The surface that this minibinder covers on its target, an ester cyclase from Comamonadaceae, comes in two parts. One is a short helix rich in leucine and methionine, flanked by loops. The other is a stretch of beta strands where nonpolar side chains sit among charged ones. The binder, 85 residues long, lays three helices across them.

The target sequence is: MKRFVDFINTADPKLSTELVSPDAVFHVPGRPDPVRGPAGYIEIIQMMRGGFPDIQWTLEETVVEDDVIAARFTMRGTHRGPFSGVPPTGKKIAVQALNIYRLSQGKIVSEVGQPDLLGLMMQIGAIPHP

The starting binder is: SLPERALKRLNSYYGYLAEEDGKGKALTVPQIQEFLDIAYDTYQILYDAAAKNPKSPINQLKMRYLAAMIKKVKDKKKKFDAFNS

Computed backbone of the complex, before any changes:
């Protein structure tokens, strides 16, 4: 997991090729079609960096069972670019995500993510605080 | 599967709301309420699926995370309804 965290915090294409299977399939909230492979994972990271150029993932907790890894992250950044069509608000975010990775031959072949979408929408102001 | 369809529904509605917010209009009360309902239902479905095998360490983490998400959504539904009544 340490090398994977370094990968997502740097978007290094060499690390993506090393850690992500060419056959991997990823589903992104807000997008109708999945993205694929090492280039697809870079695309996800760059989308996040487009909206939050200073984004960092902090690994809070991992659980490994067979070929499955569950990882809980905190994603932190400042909303300085457009994200999912929402123009920048200048607001800071700190939201949790739980990602479930499946591995094959030491490389990631799938991810199912459950980011705190309500927390994100509240922190950028799309959904008001009470 | 039911968990997969529920998550797809939540992700699709999030995408719809993000696009609508980007048009410069504030989200409406019905839009926010629908999102909260979909999120609550989805997280409950995912929680129940993990609870079928509760001894799995992966499922234990899933249940703990999802319980926190369910509580957040439920608390927001109560406050939002009270504020806008």
């Amino acid at each position: 997991m340490k090398r994977f965290v370094d990968f997502i915090n740097t978007a290094d294409p060499k690390l993506s090729t090393e850690l992500v299977s060419p056959d991997a399939v990823f589903h992104v909230p807000g997008r109708p079609d999945p993205v694929r492979g090492p280039a697809g994972y870079i695309e996800i990271i760059q989308m996040m960096r487009g909206g939050f150029p200073d984004i960092q993932w902090t690994l809070e907790e991992t659980v490994v069972e067979d070929d499955v890894i569950a990882a809980r992250f905190t994603m932190r950044g400042t909303h300085r670019g457009p994200f999912s069509g929402v123009p920048p608000t200048g607001k800071k975010i700190a939201v949790q995500a739980l990602n479930i990775y499946r591995l094959s031959q030491g490389k990631i072949v799938s991810e199912v993510g459950q980011p705190d979408l309500l927390g994100l929408m509240m922190q950028i102001g799309a959904i008001p605080h009470p | 599967s039911l968990p997969e369809r529920a998550l797809k529904r939540l992700n699709s509605y999030y995408g719809y709301l993000a696009e609508e917010d980007g048009k410069g209009k504030a989200l409406t009360v019905p839009q926010i309420q629908e999102f909260l309902d979909i999120a609550y239902d989805t997280y409950q479905i995912l929680y129940d699926a993990a609870a079928k095998n509760p001894k799995s360490p992966i499922n234990q983490l899933k249940m703990r995370y999802l319980a926190a998400m369910i509580k957040k959504v439920k608390d927001k539904k109560k406050k939002f309804d009270a504020f806008n009544s």

All the structures and binding effects here are predicted by computer, and none has been measured at the bench. Each mutant is made from, and compared with, the best design so far, called the current lead.

Is complex formation with the target favoured or disfavoured by D21L?

Result: Favoured, according to the prediction. In the binder's first helix, D21 rests against target A126. Leucine keeps that contact and also reaches target loop residues G85 and V86, a largely nonpolar spot that probably suits it better than a charged aspartate. Elsewhere, binder Y14 gains a hydrogen bond to target S84, while binder L10 loses touch with target L117. This mutant becomes the current lead.

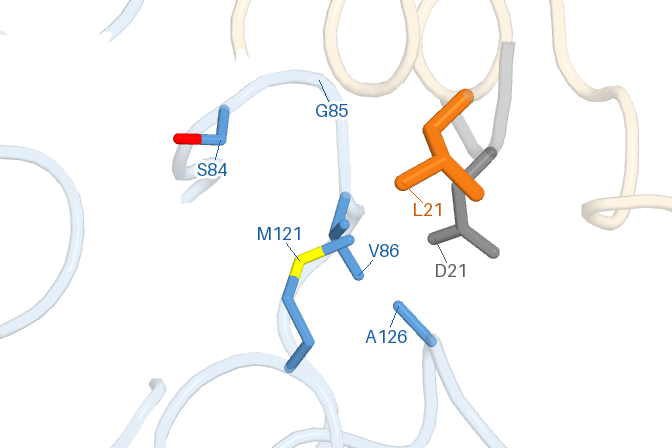
D21L, with the old side chain in gray, the new one in orange, and target residues S84, G85, V86, M121 and A126 in blue. Here and below, any dashes link polar atoms that lie close in one sampled model; the text follows the consensus of the predictions, so the two can differ.

In which direction does affinity for the target move with K76F?

Result: Predicted affinity moves upward, by a large margin. K76, in the binder's third helix, lies against target L118, M122 and P130 and hydrogen-bonds to the backbone of P128. Phenylalanine gives up that bond, keeps the other contacts and adds target I127. The likely explanation is that this greasy patch prefers a nonpolar side chain to one whose charge needs water. K76F is carried forward.

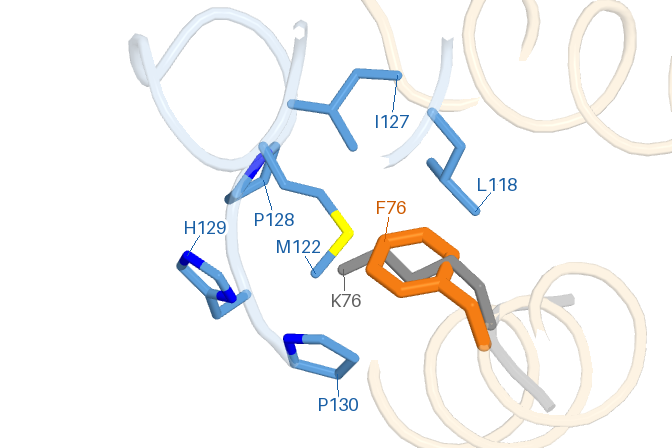
K76F among target residues L118, M122, I127, P128 and P130.

Is this binder improved by N11F, P57K and L66N together?

Result: It appears not; predicted binding worsens. In the first helix, F11 still meets target P29 and adds P115 and L117, but the backbone hydrogen bond from N11 to target G30 is gone. Binder Y14 also parts from target P29, and binder L21 from target G85. In the third helix, K57 and N66 turn glancing contacts into hydrogen bonds with target E65 and Q114, respectively. The bulky ring may unseat the first helix, though no substitution is tested alone. The current lead stays.

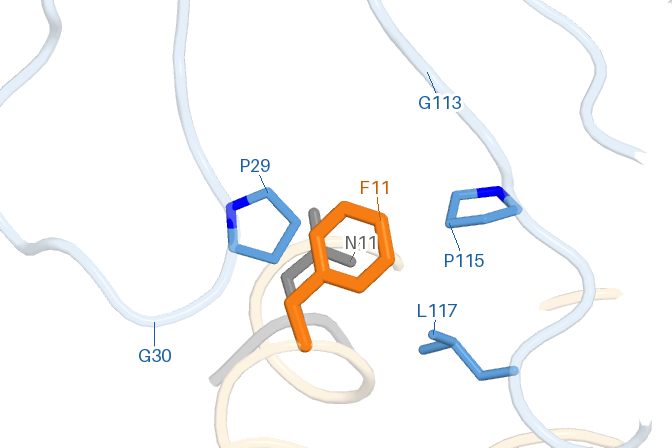
N11F beside target residues P29, G30, P115 and L117.

Is this a worse binder than the current lead after K62R?

Result: No, it is predicted to bind about the same. K62, in the third helix, leans on target I100. Arginine reaches target L98 as well, and binder I58 picks up target I69. Both lysine and arginine are long and positively charged, which may make them interchangeable here. The current lead keeps K62.

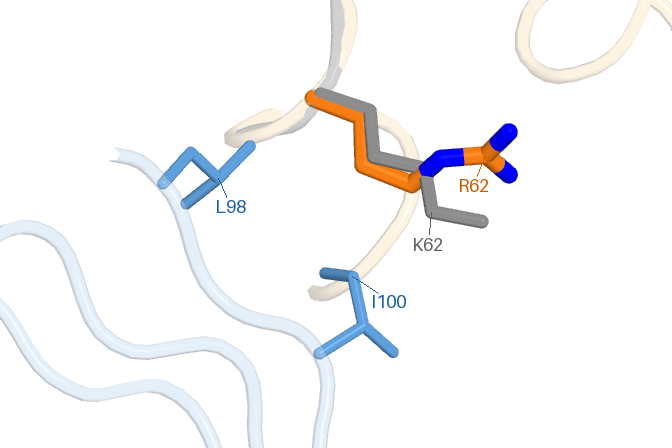
K62R next to target residues L98 and I100.

A basic question: what do K62V, Y65M and L66T do to affinity for the target?

Result: They reduce predicted affinity. All three sit in the third helix. Binder Y65 lies across target R72, A97, L98 and Q114 and hydrogen-bonds to the Q114 backbone, whereas methionine retains only R72 and L98. The shorter V62 just grazes target L98 and I100, and T66, like the leucine before it, hardly reaches target Q114. Nearby, contacts with target E61 and D116 thin out, and binder R64 comes close to the similarly charged target R72. Losing the tyrosine is a plausible cause, but its share cannot be separated. The mutant is set aside.

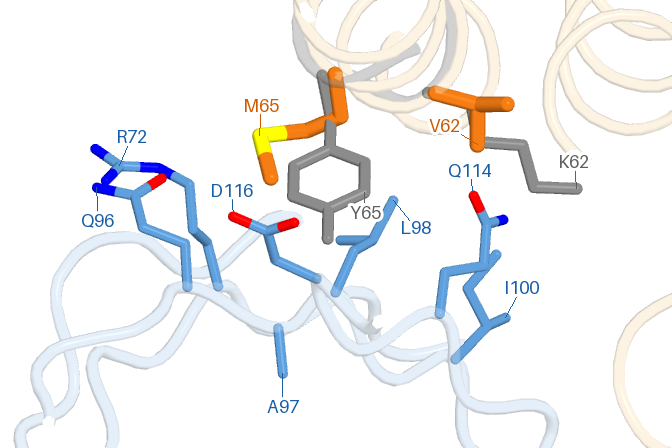
Y65M and K62V with target residues including R72, A97, L98, I100 and Q114.

Do A39M, L66N and F83A favour or disfavour formation of the complex?

Result: They are predicted to favour it. In the second helix, A39 has no lasting contact with the target, while methionine extends to target L118. In the third, the amide of N66 hydrogen-bonds to target Q114, which leucine only brushes. Binder position 83 stays clear of the target either way. There are losses too: binder L17 leaves target M121, and binder F35 leaves target L118. Either new contact could contribute, but the credit belongs to the set, and all three substitutions join the current lead.

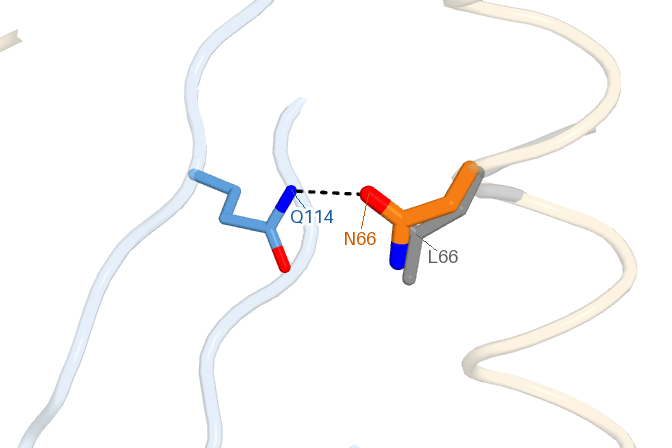
L66N beside target residue Q114.

Which way does affinity move with K79E?

Result: Nowhere; the computed affinity stays put. Late in the third helix, lysine and glutamate both rest against target P130. Proline has no charge, so this contact probably uses the carbon stem that both side chains share. K79 is retained.

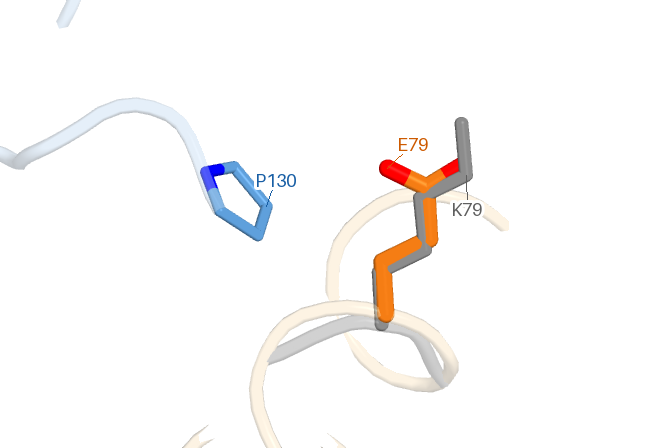
K79E next to target residue P130.

Does R64E improve this binder?

Result: It appears not; predicted binding is essentially unchanged. R64, in the third helix, forms a salt bridge with target E61. Glutamate replaces that pairing with neighbouring negative charges, and binder L61 loses its contact with target E61 too. The contacts alone would suggest a penalty; perhaps water screens these charges enough that they matter little. The current lead keeps R64.

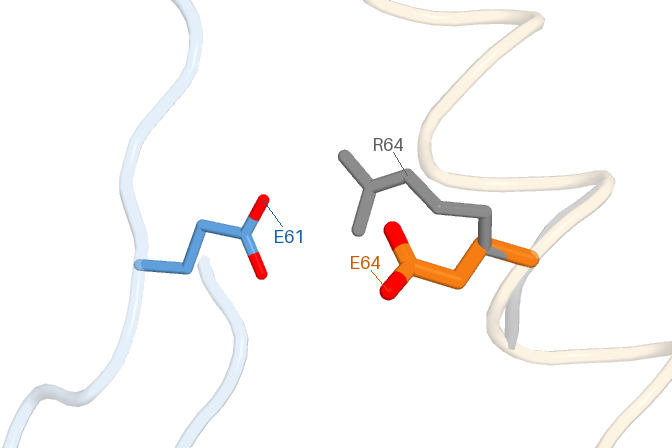
R64E beside target residue E61.

Does D75R leave the binder worse off than the current lead?

Result: No, modelled binding is about the same. Neither aspartate nor arginine at this third-helix position makes a steady contact with the target, which is presumably why reversing the charge has so little effect. The substitution is not kept.

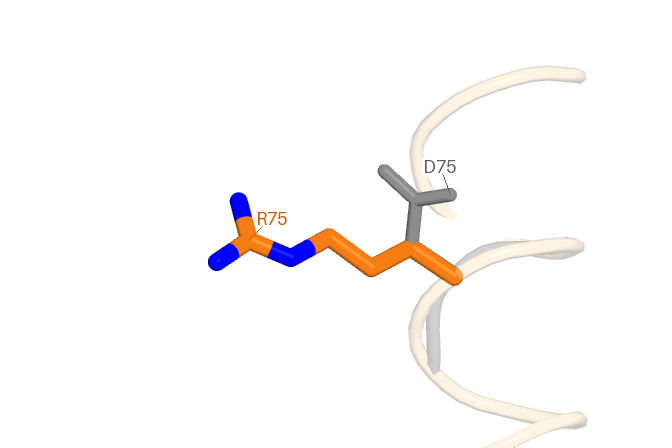
D75R, with no target residue close enough to be drawn.

Put simply, what does I58K do to affinity?

Result: It leaves predicted affinity alone. Near the start of the third helix, I58 sits on target strand residues V63, E65, V68 and A70. Lysine keeps E65 and V68, lets go of the others and gains a backbone hydrogen bond to E65. Either the changes offset each other or the lost packing is worth little. I58 stays.

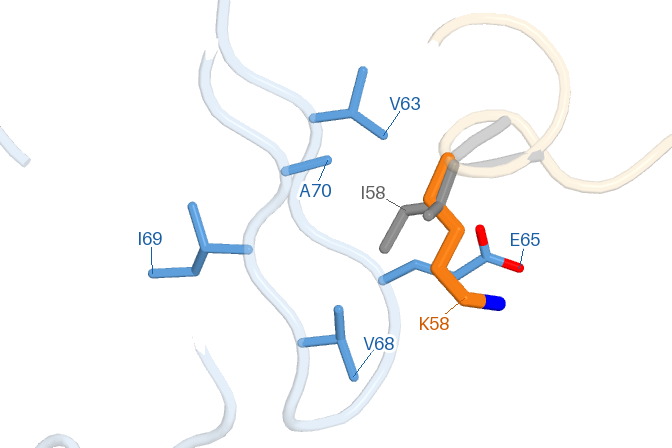
I58K with target residues V63, E65, V68, I69 and A70.

Is complex formation favoured or disfavoured by I58A?

Result: Neither; formation is predicted to be unaffected. Of the isoleucine's partners, alanine touches only target E65, and the backbone hydrogen bond to it appears again. Since most of the side chain can go, its nonpolar contacts with the strands seem dispensable. The current lead is unchanged.

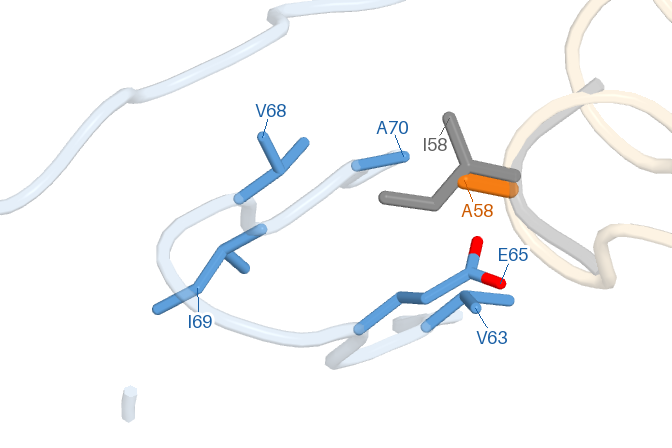
I58A with target residues V63, E65, V68, I69 and A70.

Where does affinity go with I58W?

Result: Downward, in the prediction. Tryptophan keeps all the isoleucine's partners and adds target I100, while binder K72 gains target L118. Those extra contacts do not explain a decline. Given that lysine and alanine are tolerated, a reasonable inference is that the large, rigid ring fits awkwardly against the strands. The current lead keeps its isoleucine.

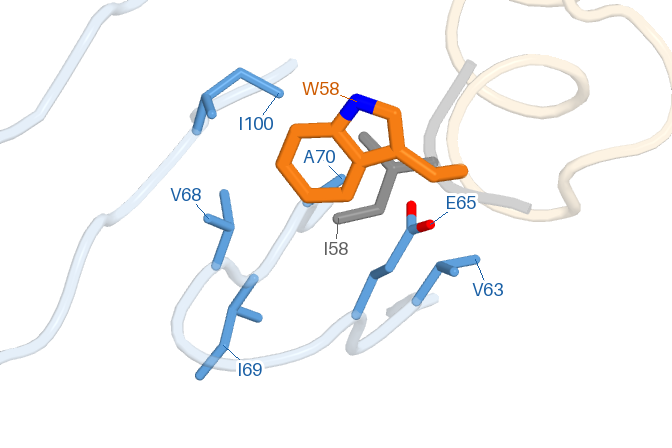
I58W with target residues V63, E65, V68, A70 and I100.

Is the binder improved by I32M?

Result: It appears not; computed binding weakens. At this second-helix position both residues touch target I127, so the differences lie elsewhere. Binder L21 loses target A126 and binder F35 loses target L117, although binder K72 gains target L118. The branched isoleucine may brace its neighbours better than a flexible methionine does. I32 stays.

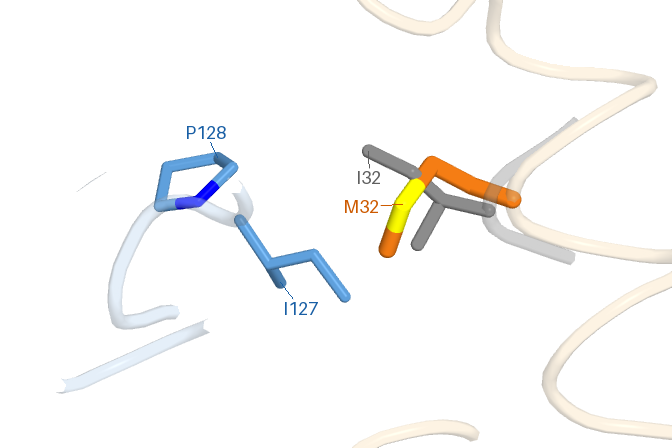
I32M beside target residues I127 and P128.

Is this a worse binder than the current lead after M39L?

Result: No, it is expected to bind about as well. In the second helix, M39 lies against target L118, which leucine only skims. That suggests close contact here is not essential, and it cautions against crediting methionine alone for the earlier gain from A39M, L66N and F83A. M39 remains.

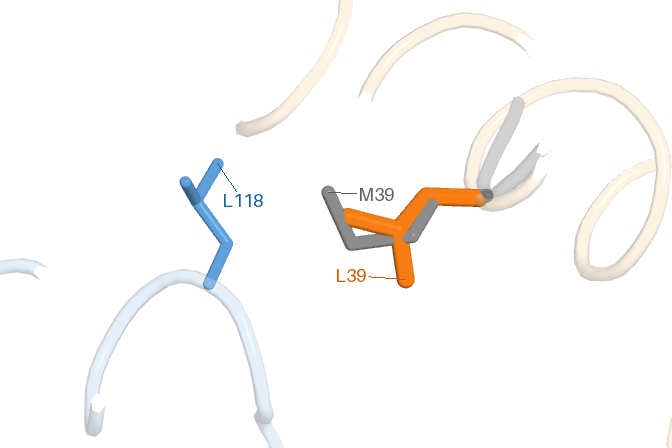
M39L next to target residue L118.

Another basic question: what does D75S do to affinity?

Result: It leaves modelled affinity where it is. Serine, like aspartate, finds no lasting partner on the target. Negative, positive and small neutral side chains all fare alike at binder position 75, as one would expect outside the interface. The current lead keeps D75.

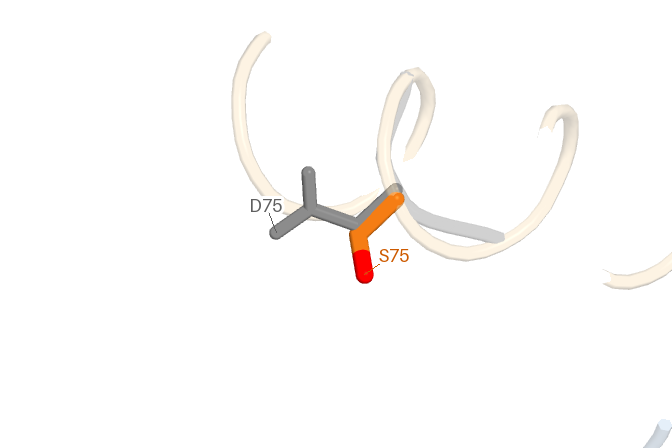
D75S, with no target residue near enough to appear.

Do Y14L, F35I and M39Y favour or disfavour the complex?

Result: They are predicted to disfavour it. Y14, in the first helix, touches target P29, S84, L117 and M121 and hydrogen-bonds to S84; leucine manages only a faint contact with L117. In the second helix, F35 meets target L117 and I127, whereas isoleucine scarcely reaches I127. Y39 preserves the contact with target L118. Binder I32 and P57 gain contacts, but binder L10 and L21 lose some, and the backbone hydrogen bond from binder N11 to target G30 disappears. Removing the rings at 14 and 35 probably leaves the target helix poorly covered, though the blame cannot be apportioned. None of these substitutions is kept.

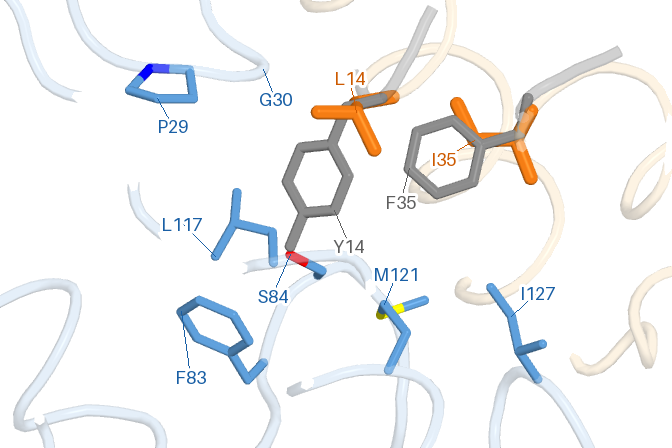
Y14L and F35I with target residues including P29, S84, L117, M121 and I127.

In which direction does P57E move affinity?

Result: In neither; predicted affinity holds steady. At the start of the third helix, proline lightly brushes target V63 and E65. Glutamate makes a backbone hydrogen bond to E65, but also brings a negative charge near that acidic residue, which might cancel any benefit. P57 stays.

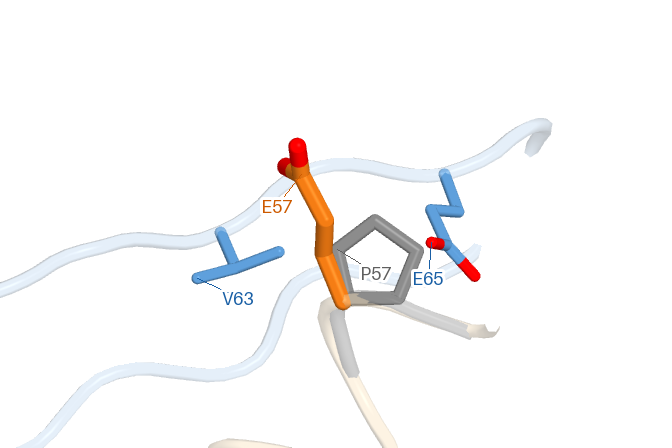
P57E beside target residues V63 and E65.

Is the binder improved by Y14L, R64A and V73M?

Result: It appears not; predicted binding is far worse. L14 retains only target L117 from the tyrosine's partners, and binder N11 again loses its backbone hydrogen bond to target G30. In the third helix, A64 gives up the salt bridge with target E61, while M73 settles against target L118, which valine hardly reaches. Binder I32 also gains target P128. Because R64E breaks the same salt bridge without evident cost, Y14L is the main suspect, although it is never tested alone. The current lead stands.

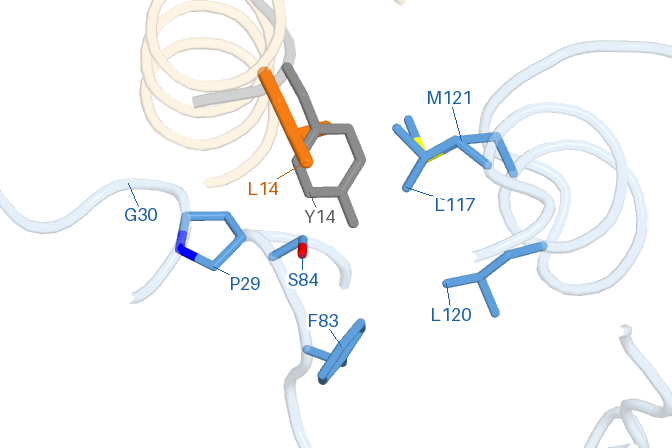
Y14L with target residues including P29, G30, S84, L117 and M121.

Do L46M, I58V and F76I make a worse binder than the current lead?

Result: No, the mutant is predicted to bind about the same. M46, in the second helix, touches target Q114 just as leucine does. V58 keeps target V68 and A70, loses V63, and meets E65 through a backbone hydrogen bond. I76 loses target I127 but still covers L118, M122 and P130. Binder L10 and F35 slip away from target L117, and binder K72 no longer lies against target D116. Unless the substitutions compensate for each other, position 76 seems to need nonpolar character more than an aromatic ring. The current lead is retained.

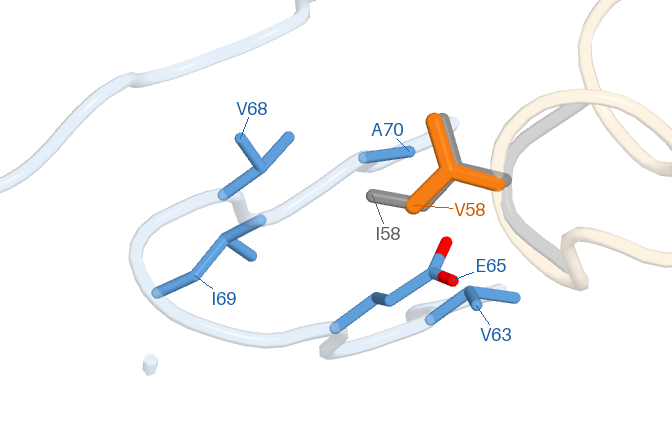
I58V with target residues V63, E65, V68, I69 and A70.

The best design overall carries D21L, A39M, L66N, K76F and F83A. It is predicted to bind far better than the starting binder, and its interface is modelled with confidence.

Its sequence is: SLPERALKRLNSYYGYLAEELGKGKALTVPQIQEFLDIMYDTYQILYDAAAKNPKSPINQLKMRYNAAMIKKVKDFKKKFDAANS

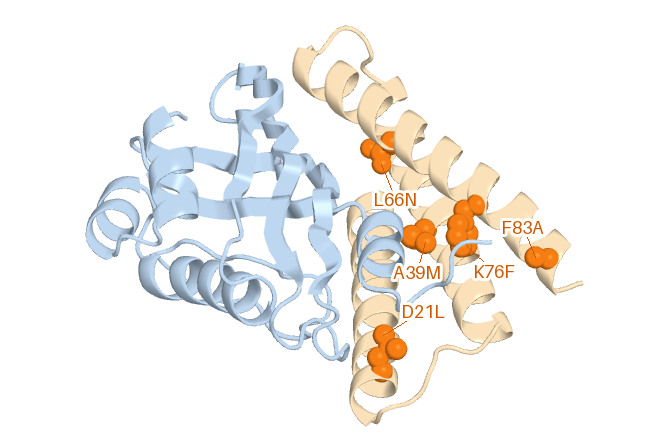
The whole final complex, with the target in pale blue, the binder in pale orange and the side chains that differ from the start as orange spheres.

So what does this target want from a binder? The predictions chiefly favour nonpolar cover for the target helix from L117 to M122 and its neighbouring loops. The clearest cases are leucine at binder position 21 and phenylalanine at 76, each preferred to a charged residue, with isoleucine apparently acceptable at 76. Isoleucine is favoured over methionine at 32. Mutants with several substitutions also argue for keeping binder Y14, with its ring and its hydrogen bond to target S84, and more tentatively F35 and N11.

Over the target's strands, the predictions favour keeping binder Y65, which both covers the surface and hydrogen-bonds to the backbone of target Q114. Asparagine at 66 and methionine or leucine at 39 also belong to well-ranked designs, although the benefit of each remains unresolved. Binder positions 57, 64, 75 and 79 tolerate changes of charge, 62 takes lysine or arginine, and 58 accepts small or flexible side chains.

The things to avoid, on these predictions, are aspartate at binder position 21, lysine at 76, tryptophan at 58, and combinations that strip away the interface tyrosines or break the backbone hydrogen bond to target G30.